Reading mutations in a minibinder for a cobalamin-binding protein

The starting design is a helical minibinder of 73 residues, and the model cannot place it with confidence on its target, a cobalamin-binding protein from Eubacteriales. All structures here are predictions, and every statement about binding comes from assessing those computed interfaces, with nothing measured.

Target sequence, possibly one domain of the protein: METKEALLKKLSDCVFDMEDEEVVDVVKEYIACGYDPEEGMLRGLVDGMKRASGLYEEGEYFVPELIVCSDAMYAGIEEFQKYLPDSEHTSIGKVAIGVVEGDTHDIGKNLVKIMMETGGFDVCDLGRDVPLDKFVDYVKENEVDILCLSSLMTTTMPGMGIVIDKLKEAGLRGKVKIMVGGAPVSPAFAEKIGADGYTGSAIEAVEYAKSLVDA

Starting design: SNFAEALIEAFEVMISIAASALKSDPESASRFIRRAFEIVEENMDGFSDDEAEEVRSRLEKFADPLEDEIRNR

Here is the predicted structure of the unmutated complex.
């Protein structure tokens, strides 16, 4: 039986040394000894990733090495998750989110997505460069309380209005609340196209979405 | 729970790596950001309502700087 400190070092070393296959077995050994999963993640896996980040800053590791280190950390986290009980929580609403056709900028959309999830929503991510009809088809085929449309390009912004027009033509406009966002999107544009809401940040999006479903 | 705190720490490390790489290798920085979001998303079903709120509170500290970094790129 190994000590906790020895296993924490092994977890850290697996991530740091890019040993993405061994890390799962070390997690299993750590758990079998009865040690706390959070401590194993923080002082083991995350510590290893911090060490790898340090070598990247010094020019000793490069992006390919960091990718493998992160794969090892993720594999360890996934294994730890198997030993934790599921928590039950109630969804306050269903959200579909996507970046309109022609636009591949998805980091802001992904930030909104995770903020909505942490705020209690069930979120379906339609992705980026989403054909405009796909938004309409999803609302038609699924229970959706809020449809979130994102655009970071003035050339793709008109697609938001087209989605709204298509929902009206399909008789679906009244069944869903529509939020729009992205750097070039303004309150005036949102009003012009008939959206239900506009937000300038991912943080504001969650609070506004809650207000839409409470009404 | 302590598990939600561990996931947020992993997320913060990955976002820090992405920020460091953004100027020199923006495609790889985007991949690290997506992986960071995946850590939290894949584990959301395991969070209580209180844990999910704590995660959201911690993510708020990164939201504005991350959005500013994207806009200025």
């Amino acid at each position: 039986m190994e000590t906790k400190e020895a296993l924490l070092k092994k977890l850290s070393d697996c991530v740091f040394d890019m040993e993405d296959e061994e890390v799962v077995d070390v997690v299993k050994e750590y758990i079998a000894c009865g040690y706390d999963p959070e401590e194993g993640m923080l002082r083991g896996l995350v510590d290893g990733m911090k060490r790898a980040s340090g070598l990247y800053e010094e020019g000793e590791y490069f992006v390919p090495e960091l990718i493998v280190c992160s794969d090892a950390m993720y594999a360890g986290i996934e294994e730890f998750q198997k030993y934790l009980p599921d928590s039950e929580h109630t969804s306050i609403g269903k959200v579909a989110i996507g970046v309109v056709e022609g636009d591949t900028h998805d980091i802001g959309k992904n930030l909104v997505k995770i903020m909505m999830e942490t705020g209690g929503f069930d979120v379906c991510d339609l992705g980026r460069d989403v054909p405009l009809d796909k938004f309409v088809d999803y609302v038609k085929e699924n229970e959706v309380d809020i449809l979130c449309l994102s655009s970071l390009m003035t050339t793709t912004m008109p697609g938001m209005g087209i989605v709204i027009d298509k929902l009206k033509e399909a008789g679906l406009r009244g069944k869903v609340k529509i939020m729009v966002g992205g750097a070039p999107v303004s309150p005036a544009f949102a009003e012009k196209i008939g959206a239900d809401g506009y937000t300038g940040s991912a943080i504001e999006a969650v609070e506004y979405a809650k207000s839409l479903v409470d009404a | 729970s302590n598990f939600a705190e561990a996931l947020i720490e992993a997320f913060e490390v990955m976002i820090s790596i992405a920020a460091s790489a953004l100027k020199s290798d923006p495609e790889s920085a985007s991949r690290f950001i997506r992986r960071a979001f995946e850590i939290v998303e894949e584990n959301m079903d395991g969070f209580s309502d209180d844990e999910a709120e704590e995660v959201r509170s911690r993510l708020e500290k990164f939201a504005d700087p991350l959005e500013d970094e994207i806009r200025n790129r």

Each design is compared with the reference, the best design up to that point. Mutations are always in the binder, and residues in three-letter form belong to the target unless marked otherwise.

What follows from changing arginine 35 to glutamine, in the second helix, where no contacts can yet be assigned? The design is predicted to bind far better and becomes the reference. Glutamine hydrogen-bonds to Ser70 and Asp71 on a target helix. Its shorter, neutral side chain probably fits this polar pair more readily than arginine does.

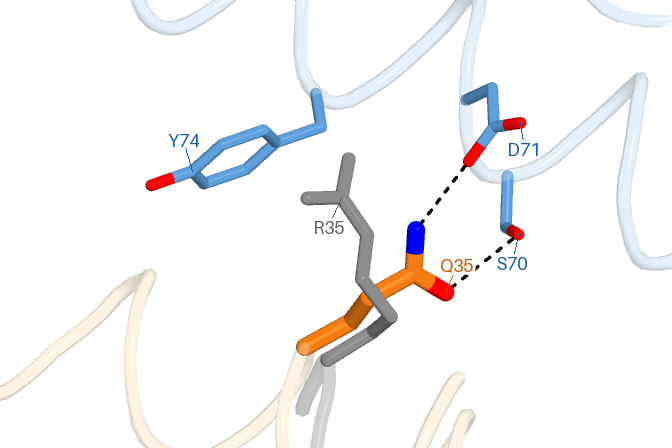
Arginine 35 to glutamine near Ser70, Asp71 and Tyr74, with the old side chain gray, the new one orange and target residues blue. Here and below, any dashes link polar atoms that lie close in one sampled model; the text goes by what most predictions agree on, which may be fewer bonds.

How does a design with glutamate 41 to asparagine and isoleucine 70 to tryptophan fare? The glutamate, in the second helix, lies against Lys113, Ile114 and Glu117, pairing with the lysine's charge but sitting close to the like charge of Glu117. The isoleucine, in the third helix, touches Ile107 and Leu152. Predicted binding is reduced. Asparagine still reaches Lys113 and Ile114 but cannot form the salt bridge, and tryptophan keeps only Ile107. Either loss could be responsible.

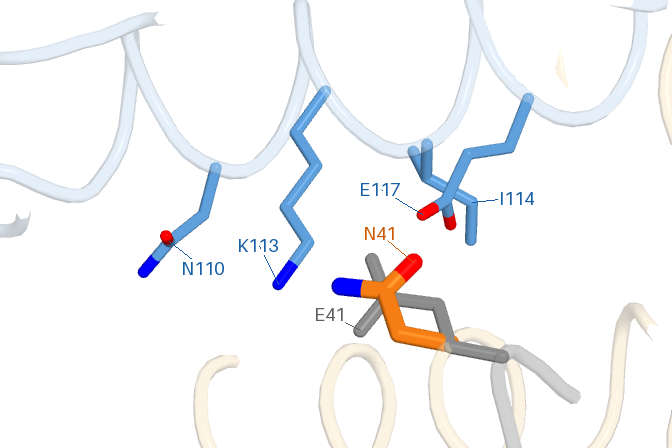
Glutamate 41 to asparagine, with Lys113, Ile114 and Glu117.

Aspartate 25, in a loop, only grazes Val63, so what does aspartate 25 to tyrosine do? The design is expected to be a much weaker binder and has no reliable placement. So faint a contact does not explain this, though the ring may disturb the turn between the binder's helices.

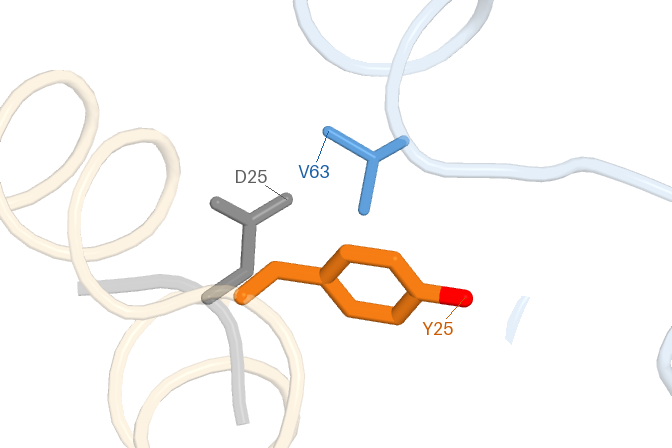
Aspartate 25 to tyrosine, with Val63.

What about arginine 31 to serine, glutamine 35 to tyrosine and glutamate 42 to methionine, all in the second helix? The arginine rests on Ile67 and forms a salt bridge with Asp71, the glutamine bonds to Ser70 and Asp71, and the glutamate brushes Gln81. By the model, this design is far less likely to bind, and its position becomes uncertain. Replacing both partners of Asp71 is a plausible cause, but the three effects cannot be separated.

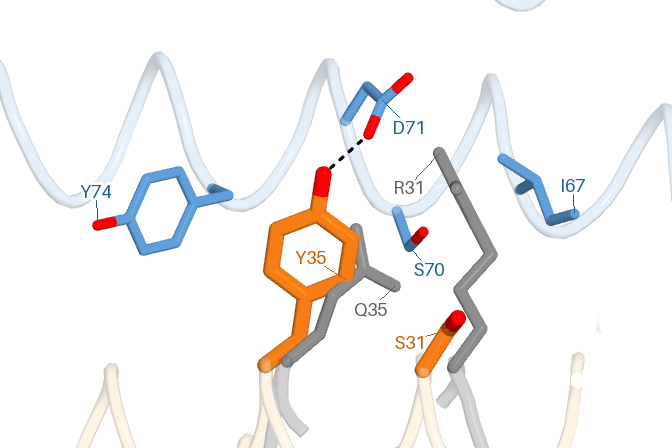
Glutamine 35 to tyrosine and arginine 31 to serine, with Ile67, Ser70 and Asp71.

What is the effect of alanine 6 to glutamate, isoleucine 17 to phenylalanine and glutamine 35 to leucine? In the first helix, the alanine sits against Met41 and Leu42 and the isoleucine against Ser53, while the glutamine has its bonds to Ser70 and Asp71. The combination is predicted to be strongly deleterious, leaving no dependable binding mode. Leucine cannot make those bonds, glutamate brings charge to a greasy patch, and phenylalanine needs more room. Any of these might contribute.

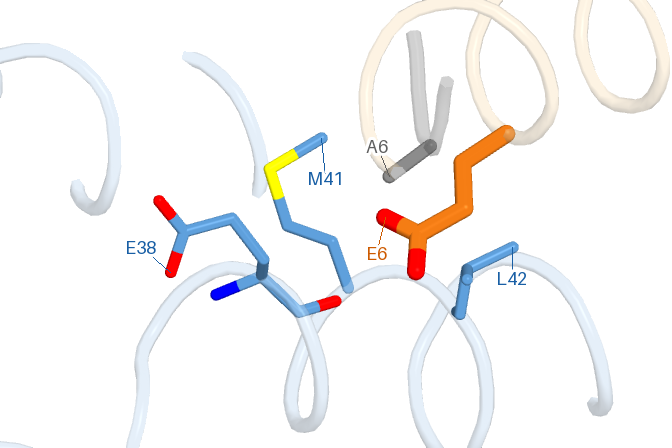
Alanine 6 to glutamate, overlaid on the earlier design's pose, with Glu38, Met41 and Leu42.

How do glutamate 9 to phenylalanine and leucine 59 to phenylalanine affect binding? The glutamate, in the first helix, touches Leu42 and pairs with Lys50, and the leucine, in the third, meets Ile114 and Met115. The design is predicted to bind far worse, and the model cannot settle on a pose. Losing the charge partner of Lys50 may matter, although this pair alone cannot show it.

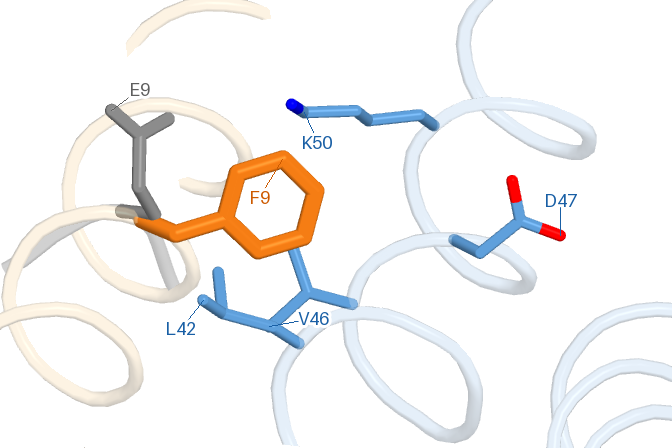
Glutamate 9 to phenylalanine, overlaid on the earlier design's pose, with Leu42, Val46 and Lys50.

What happens with aspartate 25 to glutamate and isoleucine 39 to serine? The aspartate skims Val63, and the isoleucine, in the second helix, lies on Tyr74 and Ile77. Predicted binding is essentially unchanged, so the reference stays. Glutamate makes fuller contact with Val63, serine keeps only Tyr74, and the binder's Glu42 gains a backbone hydrogen bond with Gln81. Small gains and losses may cancel.

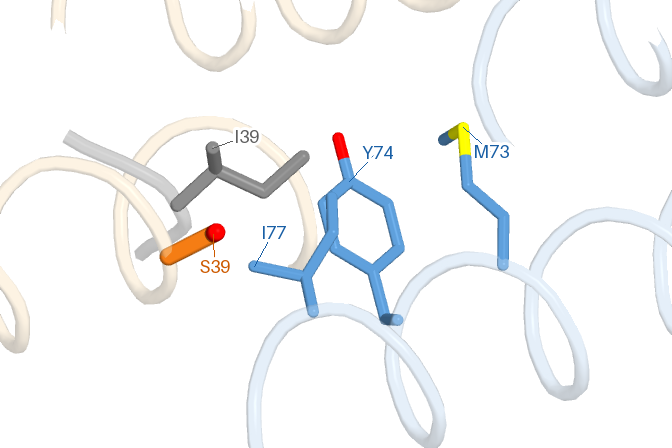
Isoleucine 39 to serine, with Met73, Tyr74 and Ile77.

Late in the third helix, arginine 71 just reaches Ala183 and Gly200; what comes of arginine 71 to glutamate? The mutation is predicted to be deleterious. Glutamate settles against Ala183, but distant contacts with Met41, Ile77 and Thr118 disappear. Reversing the charge may shift the whole binder on this acidic target, since the local contacts offer no explanation.

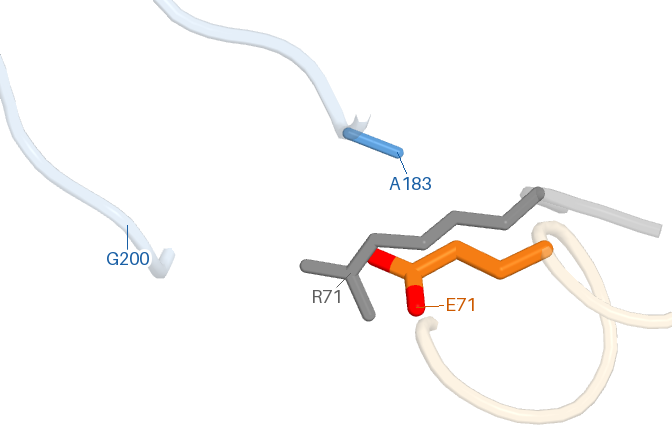
Arginine 71 to glutamate, with Ala183 and Gly200.

Where do arginine 34 to tyrosine and glutamate 60 to valine lead? The arginine, in the second helix, lightly touches Asp106 and Asn110, and the glutamate, in the third, rests on Ile203. The design is expected to be a weaker binder. Tyrosine finds no steady partner, valine stays on Ile203, and the binder's Glu41 leaves Ile114. These contacts do not single out a cause.

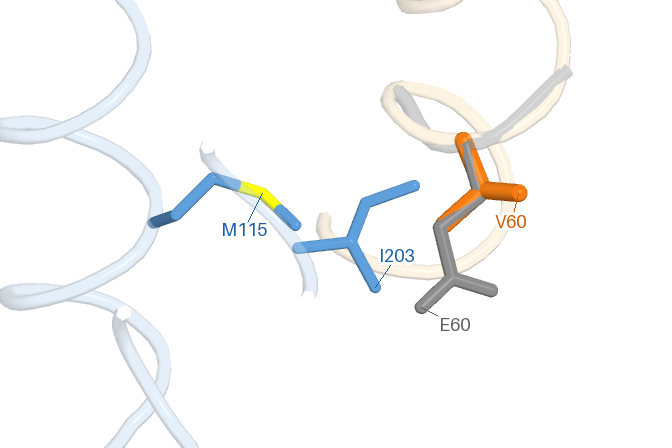
Glutamate 60 to valine, with Met115 and Ile203.

What does glycine 46 to arginine do, in the loop after the second helix, where glycine hardly touches Ser87? Predicted binding is improved, and this design becomes the reference. Arginine lies along Leu84 and hydrogen-bonds to the backbone of Pro85. Its long side chain apparently engages a target loop that glycine cannot reach.

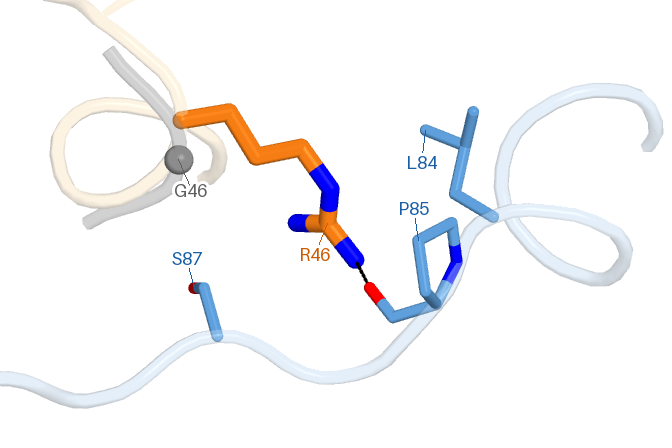
Glycine 46 to arginine, with Leu84, Pro85 and Ser87.

How does the model judge phenylalanine 3 to tyrosine, glutamate 41 to serine and arginine 56 to valine? The phenylalanine, in the first helix, contacts Met41, Gln81 and Leu84. The glutamate pairs with Lys113 beside Ile114 and Glu117. The arginine, in the third helix, lies on Met115 and Thr118 and bonds to the latter's backbone, though near the positive Lys210. The design is less likely to bind, by the model. Tyrosine exchanges Gln81 for Glu38, serine bonds to Glu117, and valine touches Leu111 and Met115. The lost salt bridge and backbone bond may both count, as may the binder's Leu59 slipping off Ile114 and Met115.

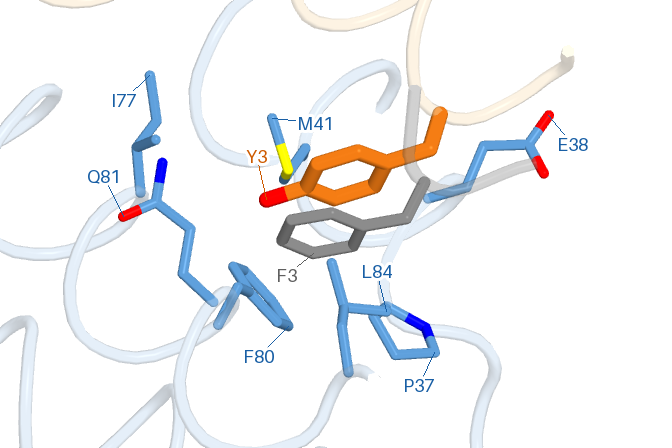
Phenylalanine 3 to tyrosine, with Glu38, Met41, Gln81 and Leu84.

What does leucine 59 to phenylalanine do alone, now that the leucine touches Leu111, Ile114 and Met115? It is predicted to be neutral and is not kept. The ring retains Leu111 and Met115, so this patch seems to accept either hydrophobe. That points to glutamate 9 in the earlier pair, though the reference has since changed.

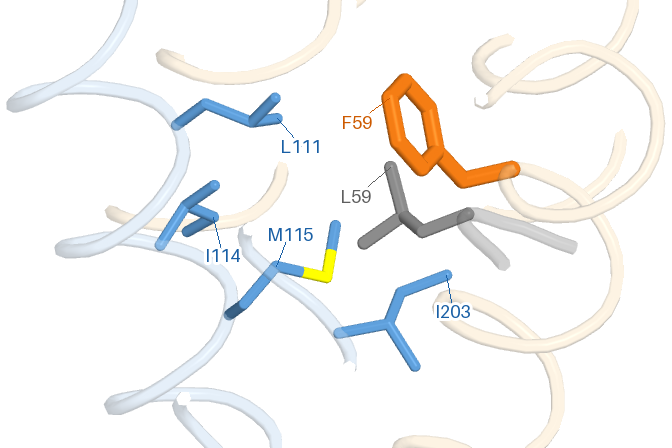
Leucine 59 to phenylalanine, with Leu111, Ile114 and Met115.

What results from phenylalanine 32 to lysine with methionine 44 to arginine? The phenylalanine, in the second helix, covers Val63, Leu66 and Ile67, and the methionine, in the following loop, lies on Glu117 and Thr118. The design is predicted to bind worse. Lysine bonds to Ser70 and pairs with Asp71, while arginine makes only glancing contacts around His89 and Glu117. Contacts with Met49, Ser53 and Ile67 fade elsewhere. The new polar bonds probably fail to repay the loss of hydrophobic packing.

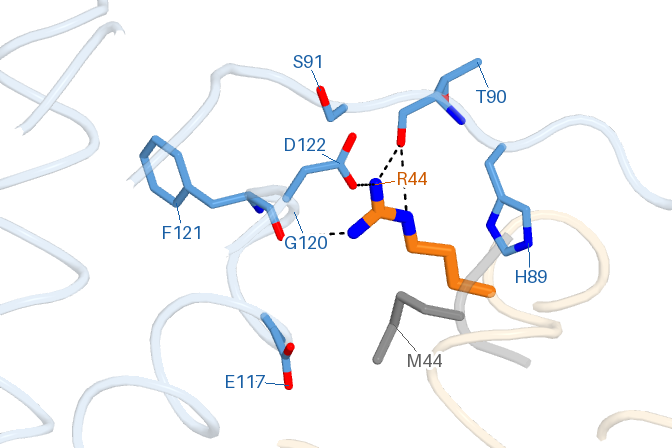
Methionine 44 to arginine, with His89, Glu117 and Phe121.

In the first helix, methionine 14 nestles among Met49, Ser70, Met73 and Tyr74; how does methionine 14 to glutamine compare? Predicted binding is reduced. Glutamine offers only a hydrogen bond to Ser70, and the binder's Arg56 loses its bond to the Thr118 backbone. A polar amide probably suits this largely nonpolar pocket poorly.

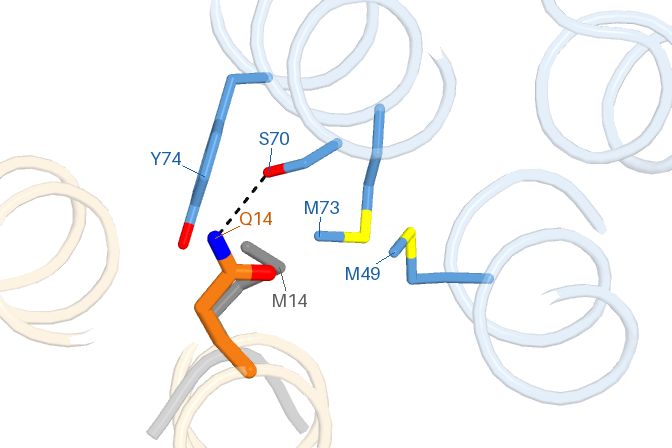
Methionine 14 to glutamine, with Met49, Ser70, Met73 and Tyr74.

What about methionine 14 to leucine, glutamate 42 to aspartate and methionine 44 to arginine? Methionine 14 fills that same pocket, the glutamate brushes Gln81, and methionine 44 rests on Glu117 and Thr118. The design is expected to be a stronger binder, and all three mutations enter the reference. Leucine touches Met73, aspartate hydrogen-bonds to Tyr74, and arginine lies against Glu117 and bonds to its backbone. The binder's Phe32 and Gln35 also close onto Ser70, and its Glu38 onto Tyr74. Keeping position 14 nonpolar while adding polar bonds may be what helps, but no one mutation can take the credit.

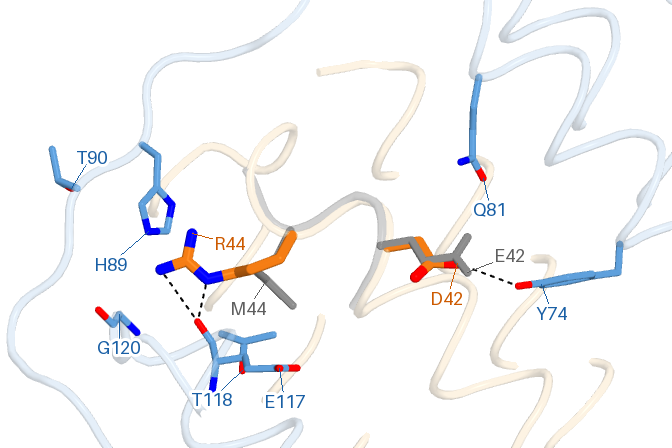
Methionine 44 to arginine and glutamate 42 to aspartate, with Tyr74, Gln81 and Glu117.

How do alanine 6 to isoleucine and serine 28 to isoleucine fare? The alanine sits against Met41 and Leu42, and the serine, early in the second helix, grazes Val63 and Ile67. Predicted binding is greatly reduced. Isoleucine 6 adds Glu38 and isoleucine 28 meets Val63, but the binder's Ile39 leaves Ile77 and its Arg44 loses the backbone bond to Glu117. Branched side chains may wedge apart surfaces that small ones allow to meet.

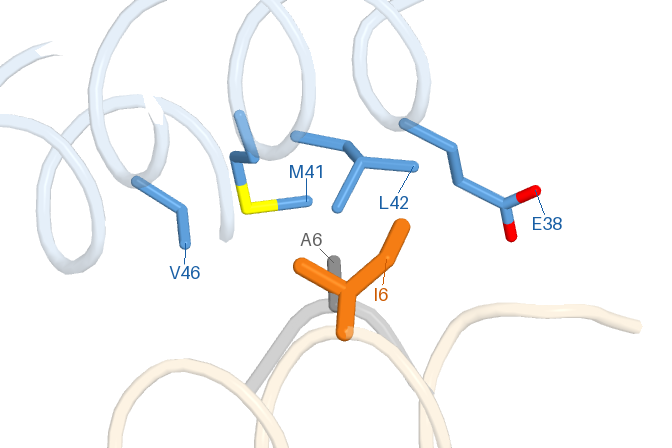
Alanine 6 to isoleucine, with Glu38, Met41 and Leu42.

What is the effect of arginine 34 to tyrosine with aspartate 45 to tyrosine? The arginine now pairs with Asp106 but lies near the positive Arg128, and the aspartate, in the loop, touches and hydrogen-bonds to His89. The pair is predicted to be beneficial and is carried forward. Tyrosine 34 has no lasting contact, tyrosine 45 spreads over His89 and Glu117, and new contacts form with Leu42 and Tyr56. The ring at 45 is a plausible source of the gain, as is relief of repulsion from Arg128, but neither mutation is tested alone.

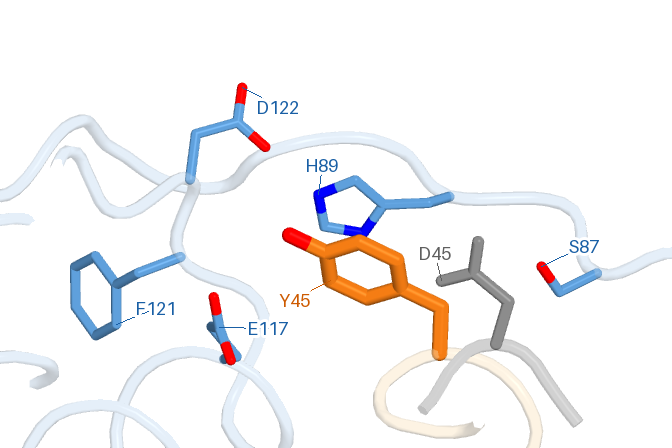
Aspartate 45 to tyrosine, with Ser87, His89 and Glu117.

What does phenylalanine 3 to tyrosine do by itself, with the phenylalanine now against Glu38 and Leu84? The design is less likely to bind, by the model. Tyrosine keeps both and adds Met41, but the binder's Asn2 and Glu5 leave Leu42 and its Phe47 leaves Thr118. The extra hydroxyl may nudge the first helix out of place.

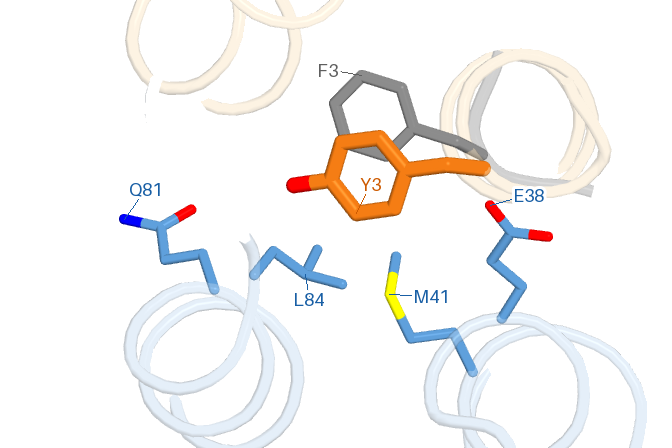
Phenylalanine 3 to tyrosine, with Glu38, Met41 and Leu84.

The best design overall is therefore the reference with tyrosines at 34 and 45, which also carries leucine 14, glutamine 35, aspartate 42 and arginines 44 and 46. It is predicted to bind far better than the start, with a confidently modelled interface.

Final design: SNFAEALIEAFEVLISIAASALKSDPESASRFIYQAFEIVEDNRYRFSDDEAEEVRSRLEKFADPLEDEIRNR

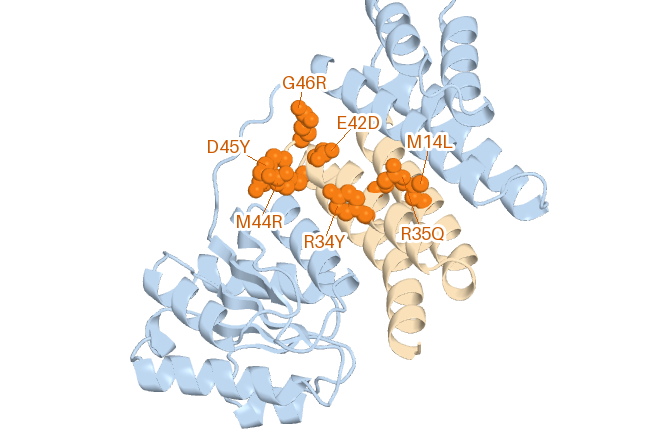
The whole final complex, with the target pale blue, the binder pale orange and side chains that differ from the start as orange spheres.

The predictions favor a binder that lays hydrophobic side chains on the target's helices and anchors them with well-placed polar ones. The clearest preferences are glutamine 35 for Ser70 and Asp71, arginine 46 for Leu84 and Pro85, a nonpolar residue at 14 for Met73, phenylalanine over tyrosine at 3, and arginine over glutamate at 71. Position 59 accepts leucine or phenylalanine.

Combined mutations give weaker support for phenylalanine 32 on Leu66 and Ile67, small residues at 6 and 28, and the charge pairs of glutamate 9 with Lys50, arginine 31 with Asp71 and glutamate 41 with Lys113. The same holds for aspartate 42 at Tyr74, arginine 44 at Glu117, tyrosine 45 at His89 and arginine 56 at Thr118. The predictions argue against tyrosine at 25, polar groups in the nonpolar patches, extra bulk where the helices sit close, and giving up established salt bridges.